Biochemist: We have a nanobody designed against a bacterial DUF4365 domain-containing protein.

The target sequence is: MFKNVSSKQKGSVIENRAVELITLGSDGQLTCYLPQSDDDGIDIIVNKKGHFQSLYLQVKSRFALNGNQFIQNVGISTFSSHESFYLLFFYFNTRTLEIECVWLIPSMEFEQLAYLKKAGATYKEFYRFSANPYSDNNQWSKFRYDKTALGNKLLSLLP

The starting nanobody is: QVQLQESGGGLVQAGGSLRLSCAAAGRTSGIVVIGWFRQAPGKEREFVGTMLWFESSTYYADSVKGRFIISRDNAKNTVYLQMNSLKPEDTAVYYCAAEVFLRRERDLEVYWGQGTQVTVSS

Here is the predicted structure of the unmutated complex.
């Protein structure tokens, strides 16, 4: 399914869905900005109206599982550990055209919990995330949210 | 990496107007939010208003809403605070601040100007 949808198109689709979920889920209290740079690892900047501080999201998505696992690699060159930085992972269900689930992960906890794959001959160093999206019993389950809760959760992270 | 310089403060009569400027220099391409804050003697620094850099959307504290206007000059990397219908309660040192994403360092910094005094006499 979707053989002719490029990785760039898939990314754009997910970013648009993320803006929708964040805006509506926060009842319009959050605004989103999509930076044009693609080499800094920040895909969405989220600001609360009337507030100075922002949240900075790296967004990743998969449209299929590997077996029963959602797998995401995060390159060291685009990863930053900071209290304002979060990873936002979307599992997109191609049969329903809906977001199946979302992980919102503080970058500081991701750095501590994720498996770090050291550089090899043909690849650079990266962090690996792997989770069964239907299991409540793994180290990532506490960061999994229903898509409709994403906006309110992000809003709660801004004082 | 980013330098902010306020100007335009001074003494003004109640009901008057004043325009503050905040000139940004250095690595300004990483600016995400510009904010105006103020601090009266013996009080905590308080939020006045912000501008989201890429959308130019503005937001204000309730105490200044309708009287203060934030604008910018894209060609000069300068943000303005137009203060109208000034009251003695607006007397404070006004600061601009920028939240900056340092892309090379993959880090965030907040930079503050030195402040400019605004005094509103009755």
């Amino acid at each position: 399914m979707f053989k002719n949808v490029s990785s760039k198109q898939k990314g754009s689709v997910i970013e648009n869905r993320a803006v929708e979920l964040i805006t509506l889920g926060s009842d319009g209290q959050l605004t989103c900005y999509l930076p044009q740079s693609d080499d800094d690892g920040i895909d969405i900047i989220v600001n609360k109206k009337g507030h100075f501080q922002s949240l900075y999201l790296q967004v990743k998505s998969r449209f299929a599982l590997n077996g029963n696992q959602f797998i995401q690699n995060v390159g060291i060159s685009t990863f930053s550990s900071h209290e304002s930085f979060y990873l936002l992972f979307f599992y997109f269900n191609t049969r329903t055209l809906e977001i199946e689930c979302v992980w919102l992960i503080p970058s500081m906890e991701f750095e501590q919990l994720a498996y770090l794959k050291k550089a090899g001959a043909t690849y650079k160093e990266f962090y690996r995330f792997s989770a069964n999206p239907y299991s409540d019993n793994n180290q990532w389950s506490k960061f999994r949210y229903d898509k409709t809760a994403l906006g309110n959760k992000l809003l709660s992270l801004l004082p | 990496q980013v330098q902010l310089q306020e100007s335009g403060g001074g003494l003004v009569q109640a009901g008057g107007s004043l325009r503050l400027s905040c000139a940004a220099a250095g690595r300004t391409s990483g600016i995400v939010v510009i904010g105006w804050f103020r601090q009266a003697p013996g009080k905590e620094r308080e939020f006045v208003g912000t501008m989201l850099w890429f959308e130019s959307s503005t937001y204000y504290a309730d105490s200044v809403k309708g009287r203060f206007i934030i604008s910018r000059d894209n060609a000069k990397n300068t943000v303005y605070l137009q203060m109208n219908s000034l009251k003695p309660e607006d007397t404070a040192v006004y600061y601009c601040a920028a939240e900056v994403f340092l892309r090379r360092e993959r880090d965030l910094e907040v930079y503050w100007g030195q402040g400019t005094q605004v005094t509103v006499s009755s």

How does it sit?

Structural biologist: Every structure and effect here is computed, and no binding has been measured. Numbering is sequential along each chain rather than by an antibody scheme.

The target's loop residue Phe52 nestles among the binder's Val33, Phe37, Thr50, Ala97, Glu99 and Val110. CDR2 lies against target Tyr33, Asn47, Lys49 and Gly50, while CDR3 covers target strand residues Tyr56 and Phe85 and reaches neighbouring loops.

Biochemist: What happens on mutating the binder's phenylalanine 54 to valine and arginine 106 to asparagine?

Structural biologist: Predicted binding is weaker than at the start. Phe54 in CDR2 rests on target Tyr33, and Arg106 in CDR3 hydrogen-bonds to target Ser77 and Ser80. Shorter side chains may give up some of that contact, but the variant cannot be placed reliably, and neither mutation is isolated.

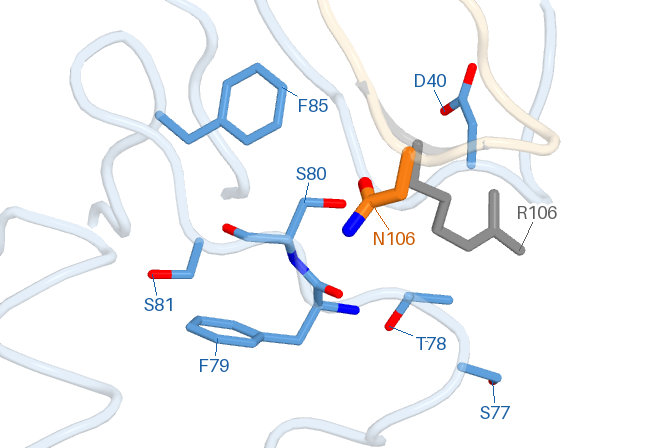
Arginine 106 to asparagine near target Ser77 and Ser80, with the old side chain gray, the new one orange and target residues blue. Only one of the repeated predictions is pictured each time, with dashes for its possible hydrogen bonds; the text goes by what most predictions agree on, which may be fewer bonds.

Biochemist: And arginine 103 to lysine, in CDR3?

Structural biologist: That is expected to reduce affinity. Arg103 forms a salt bridge with target Asp40, and the lysine variant has no dependable binding mode. Since the charge is preserved, arginine's reach or hydrogen-bonding geometry may matter.

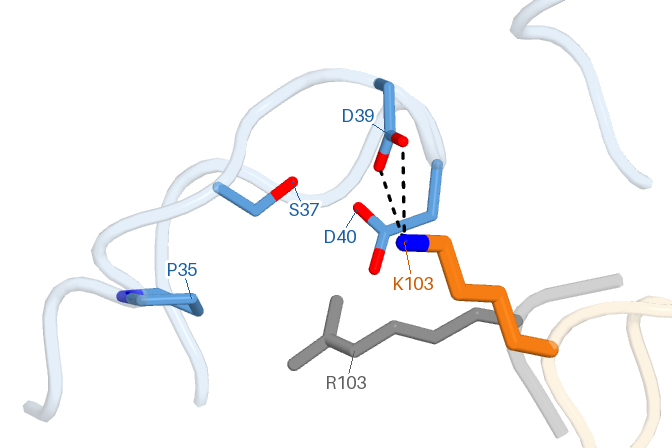
Arginine 103 to lysine, with target Pro35, Asp39 and Asp40.

Biochemist: What about glycine 35 to phenylalanine, phenylalanine 54 to proline and glutamate 55 to serine?

Structural biologist: They are predicted to be strongly deleterious together. Gly35 in CDR1 grazes target Phe52, Phe54 meets target Tyr33, and Glu55 in CDR2 grazes target Thr31. The new contacts are uncertain. A ring replacing glycine could cause crowding, and proline could distort CDR2.

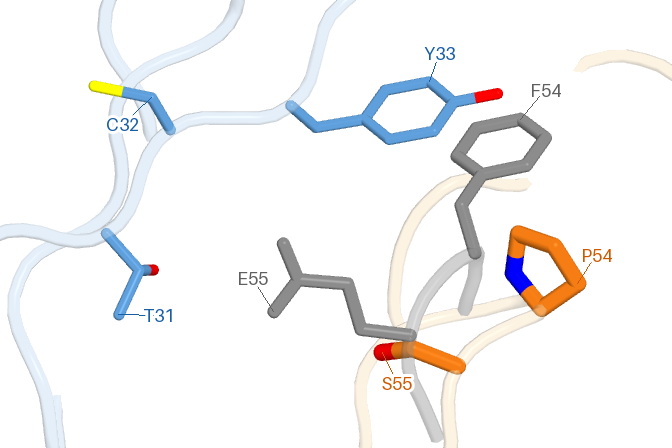
Phenylalanine 54 to proline and glutamate 55 to serine, beside target Thr31, Cys32 and Tyr33.

Biochemist: How does leucine 52 to glutamine fare, in CDR2?

Structural biologist: It is expected to enhance affinity and becomes the running best. Leucine simply rests against target Asn47, whereas glutamine hydrogen-bonds to both Asn47 and Thr31. An amide plausibly suits these polar strand residues better. The pose also shifts, bringing binder Phe101 onto target Pro35 and Ile45, so the gain may not be purely local.

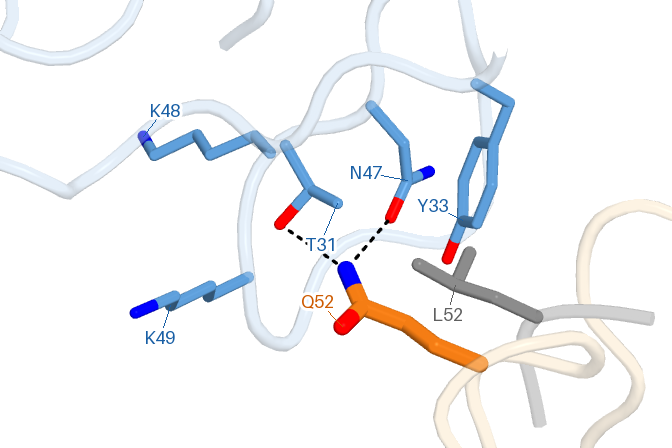
Leucine 52 to glutamine, with target Thr31, Tyr33 and Asn47.

Biochemist: On that background, leucine 108 to valine?

Structural biologist: Predicted binding is stronger, so valine is carried forward. This CDR3 position trades target Ile45, Ser54 and Leu55 for His82 and Phe85, keeping Tyr56. Binder Glu99 gains a hydrogen bond to target Tyr56, although binder Gln52 loses its bond to Asn47. In this background, the smaller side chain may let the loop settle better on the aromatic patch.

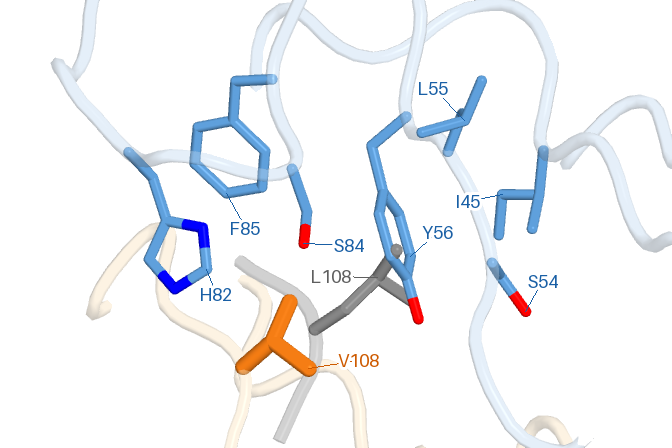
Leucine 108 to valine, among target Tyr56, His82 and Phe85.

Biochemist: Tyrosine 59 to tryptophan with phenylalanine 101 to threonine?

Structural biologist: That pair is expected to reduce affinity greatly. Tyr59 in CDR2 lies along target Lys49 and Gly50, and Phe101 in CDR3 covers target Asp40, Ile42, Tyr56 and Phe85. No trustworthy complex emerges for the variant. Threonine is probably too small for that largely hydrophobic patch, though tryptophan's bulk could also contribute.

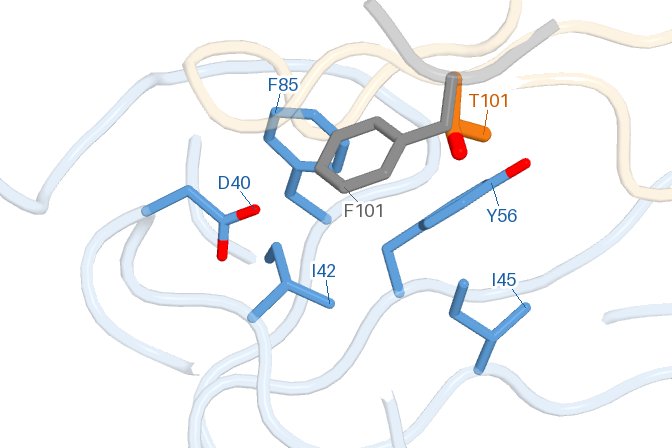
Phenylalanine 101 to threonine, with target Ile42, Tyr56 and Phe85.

Biochemist: Within CDR3, what of alanine 97 to proline, glutamate 99 to asparagine and aspartate 107 to arginine?

Structural biologist: The combination is predicted to be beneficial and joins the running best. Pro97 keeps alanine's contact with target Phe52. Asn99 gives up glutamate's hydrogen bonds to target Ser54 and Tyr56 and bonds to the Phe52 backbone instead. Position 107 stays peripheral, skimming target Phe85, while binder Arg103 gains a bond to the backbone of target Gln36. Proline may steady the loop's base, and shedding negative charge may suit the target's aspartate-rich loop, but the credit cannot be divided.

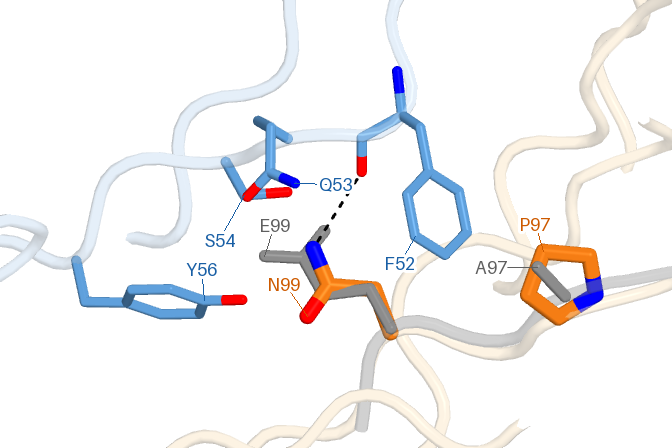
Glutamate 99 to asparagine and alanine 97 to proline, near target Phe52, Ser54 and Tyr56.

Biochemist: And threonine 50 to arginine with glutamate 55 to glycine, in CDR2?

Structural biologist: Predicted binding is much weaker. Thr50 helps enclose target Phe52, while Glu55 only brushes target Thr31 and Cys32. The variant's placement is unresolved. A long, charged arginine may not fit beside the ring, and glycine may loosen the loop.

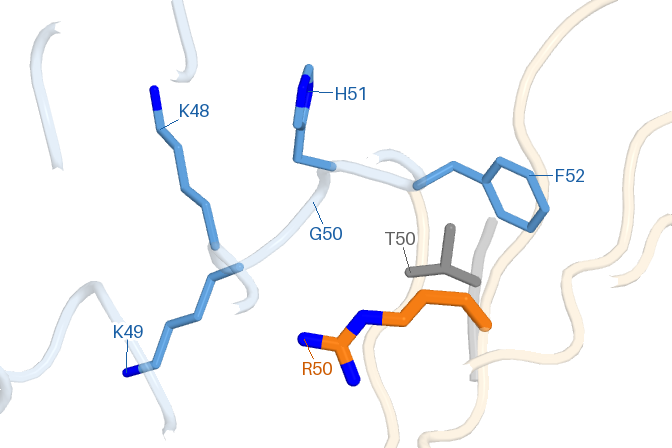
Threonine 50 to arginine, beside target Gly50, His51 and Phe52.

Biochemist: What about valine 108 to leucine with valine 110 to aspartate?

Structural biologist: Together they are expected to enhance affinity, and both are kept. Leu108 leaves target His82 and Phe85 to contact Ile45, Ser54, Leu55 and Ser84 as well as Tyr56, and its backbone hydrogen-bonds to Ser84. Asp110, also in CDR3, stays against target Phe52 and adds a hydrogen bond to Gln53. Binder Asn99 switches its bonding to target Ser54. Since valine is favored at 108 in the earlier background, either that preference depends on context or Asp110 outweighs the reversal.

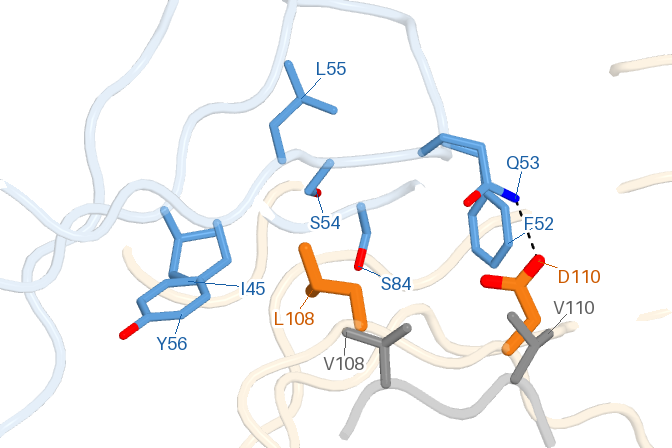
Valine 108 to leucine and valine 110 to aspartate, with target Ile45, Phe52, Gln53 and Tyr56.

Biochemist: Glutamine 52 to proline with arginine 106 to asparagine?

Structural biologist: This variant is predicted to be deleterious. Proline loses glutamine's bonds to target Thr31 and Asn47 and finds no lasting partner. In the running best, Arg106 forms salt bridges with target Asp39 and Asp43 and hydrogen-bonds to Tyr56 and Thr78. Asparagine still touches Tyr56 and Thr78 but loses those bonds and bridges. A new salt bridge from binder Arg103 to Asp43 apparently does not offset the combined losses.

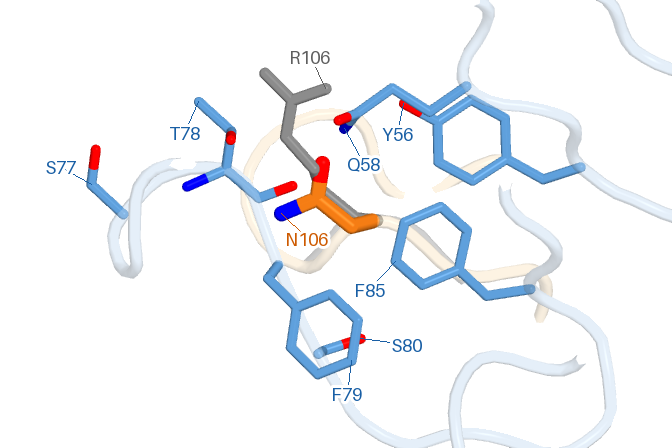
Arginine 106 to asparagine, among target Tyr56, Thr78, Phe79 and Phe85.

Biochemist: How about leucine 108 to arginine?

Structural biologist: It is expected to reduce affinity sharply. Arginine hydrogen-bonds to target Gln53 and touches Ser54, but abandons Ile45, Leu55, Tyr56 and Ser84. Other CDR3 contacts go too, including binder Arg107 against target His82. A polar bond seems poor compensation for leaving that hydrophobic strand surface.

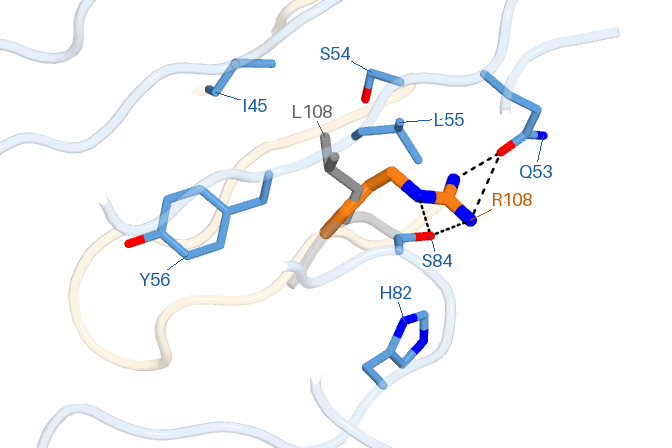
Leucine 108 to arginine, with target Ile45, Gln53, Leu55 and Tyr56.

Biochemist: Phenylalanine 54 to leucine, arginine 103 to asparagine and aspartate 110 to proline?

Structural biologist: Predicted binding is weaker. Leu54 still meets target Tyr33, and Asn103 preserves the bond to the backbone of target Gln36. Pro110 keeps target Phe52 but loses Gln53, and binder Asn99 loses its bonds to target Ser54. Disruption of this polar network is a plausible cause, though any of the mutations could contribute.

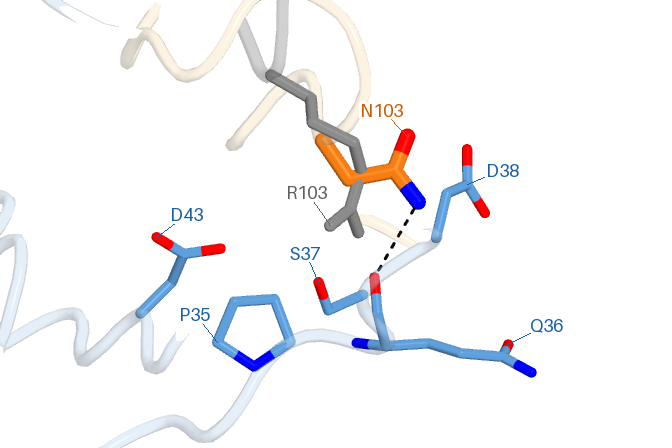
Arginine 103 to asparagine, near target Pro35, Gln36 and Asp43.

Biochemist: What does isoleucine 34 to aspartate do, in CDR1?

Structural biologist: It is predicted to be highly deleterious. Ile34 has only glancing contact with target Phe52, and the variant has no reliable docking, so contacts do not explain it. This position usually faces a nanobody's core, where a charge could destabilize the fold.

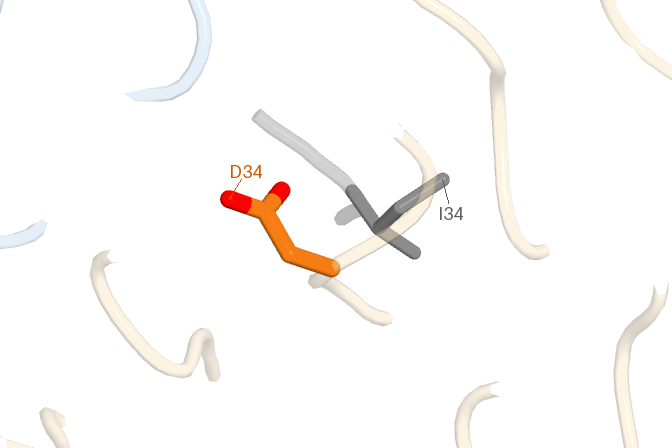
Isoleucine 34 to aspartate, with no target residue near enough to show.

Biochemist: And alanine 98 to leucine, arginine 103 to phenylalanine and arginine 107 to asparagine?

Structural biologist: Predicted binding is far weaker. In the running best, these CDR3 residues respectively skim target Phe52, bond to the Gln36 backbone and lean on His82. Where their replacements sit is unclear. Crowding at the loop's base or lost positive charge could be responsible.

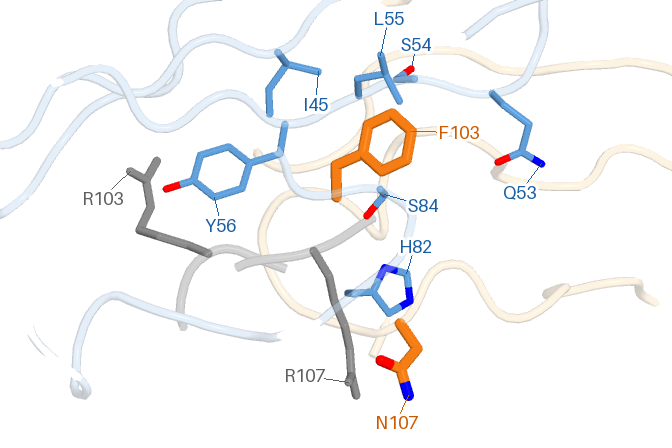
Arginine 103 to phenylalanine and arginine 107 to asparagine, with target Tyr56, His82 and Ser84.

Biochemist: Glutamate 105 to leucine?

Structural biologist: That is predicted to be neutral, so glutamate stays. Either residue hydrogen-bonds to target Ser80 through its own backbone, which probably explains why this CDR3 position tolerates such different side chains.

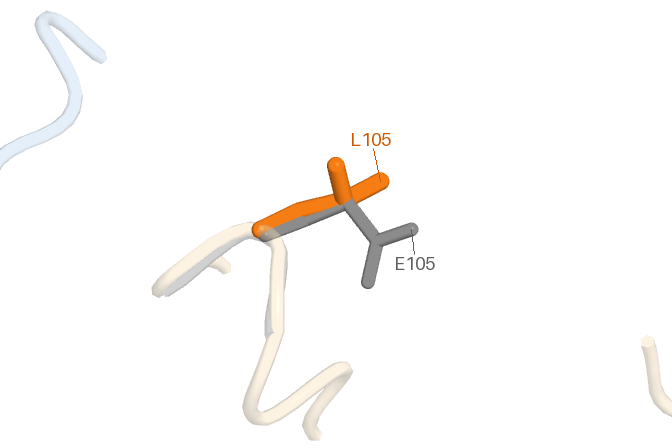
Glutamate 105 to leucine, with no target residue near enough to show.

Biochemist: Which design is best overall?

Structural biologist: The one carrying leucine 52 to glutamine, alanine 97 to proline, glutamate 99 to asparagine, aspartate 107 to arginine and valine 110 to aspartate. Its predicted binding is far stronger than the starting design's, and its interface is modelled with confidence.

Its sequence is: QVQLQESGGGLVQAGGSLRLSCAAAGRTSGIVVIGWFRQAPGKEREFVGTMQWFESSTYYADSVKGRFIISRDNAKNTVYLQMNSLKPEDTAVYYCPANVFLRRERRLEDYWGQGTQVTVSS

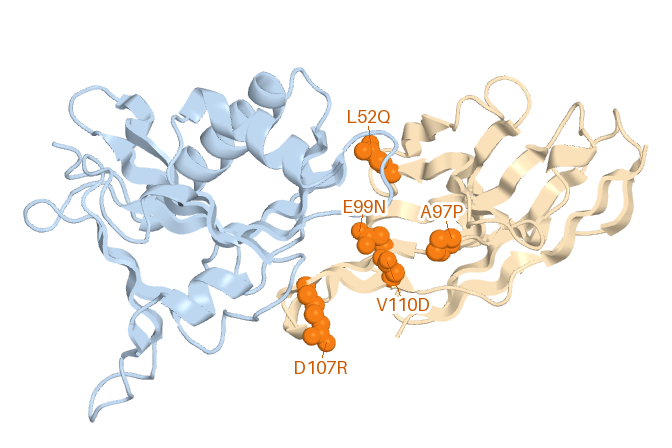
The whole final complex, with the target pale blue, the binder pale orange and side chains that differ from the start as orange spheres.

Biochemist: So what does this target want from a binder?

Structural biologist: The predictions favor a snug enclosure for target Phe52, formed by binder Val33, Phe37, Thr50, Pro97, Asn99 and Asp110. They favor hydrophobic cover for target Ile45 and Tyr56, with phenylalanine at binder position 101 and leucine or, depending on context, valine at 108. Aromatic residues remain at binder positions 54 and 59, though neither is varied alone.

Around these, they favor matched polar partners: binder Gln52 for target Thr31 and Asn47, Asn99 for target Ser54, Asp110 for target Gln53, and arginines at 103 and 106 toward the target's acidic stretch. Among those, only Gln52 and Arg103 have support from single mutations.

They disfavor arginine at binder position 108, aspartate at 34 and even lysine at 103. With less certainty, because the mutations come in groups, they also argue against bulk at 35, 50 or 98, proline at 52 or 54, and a small polar residue at 101.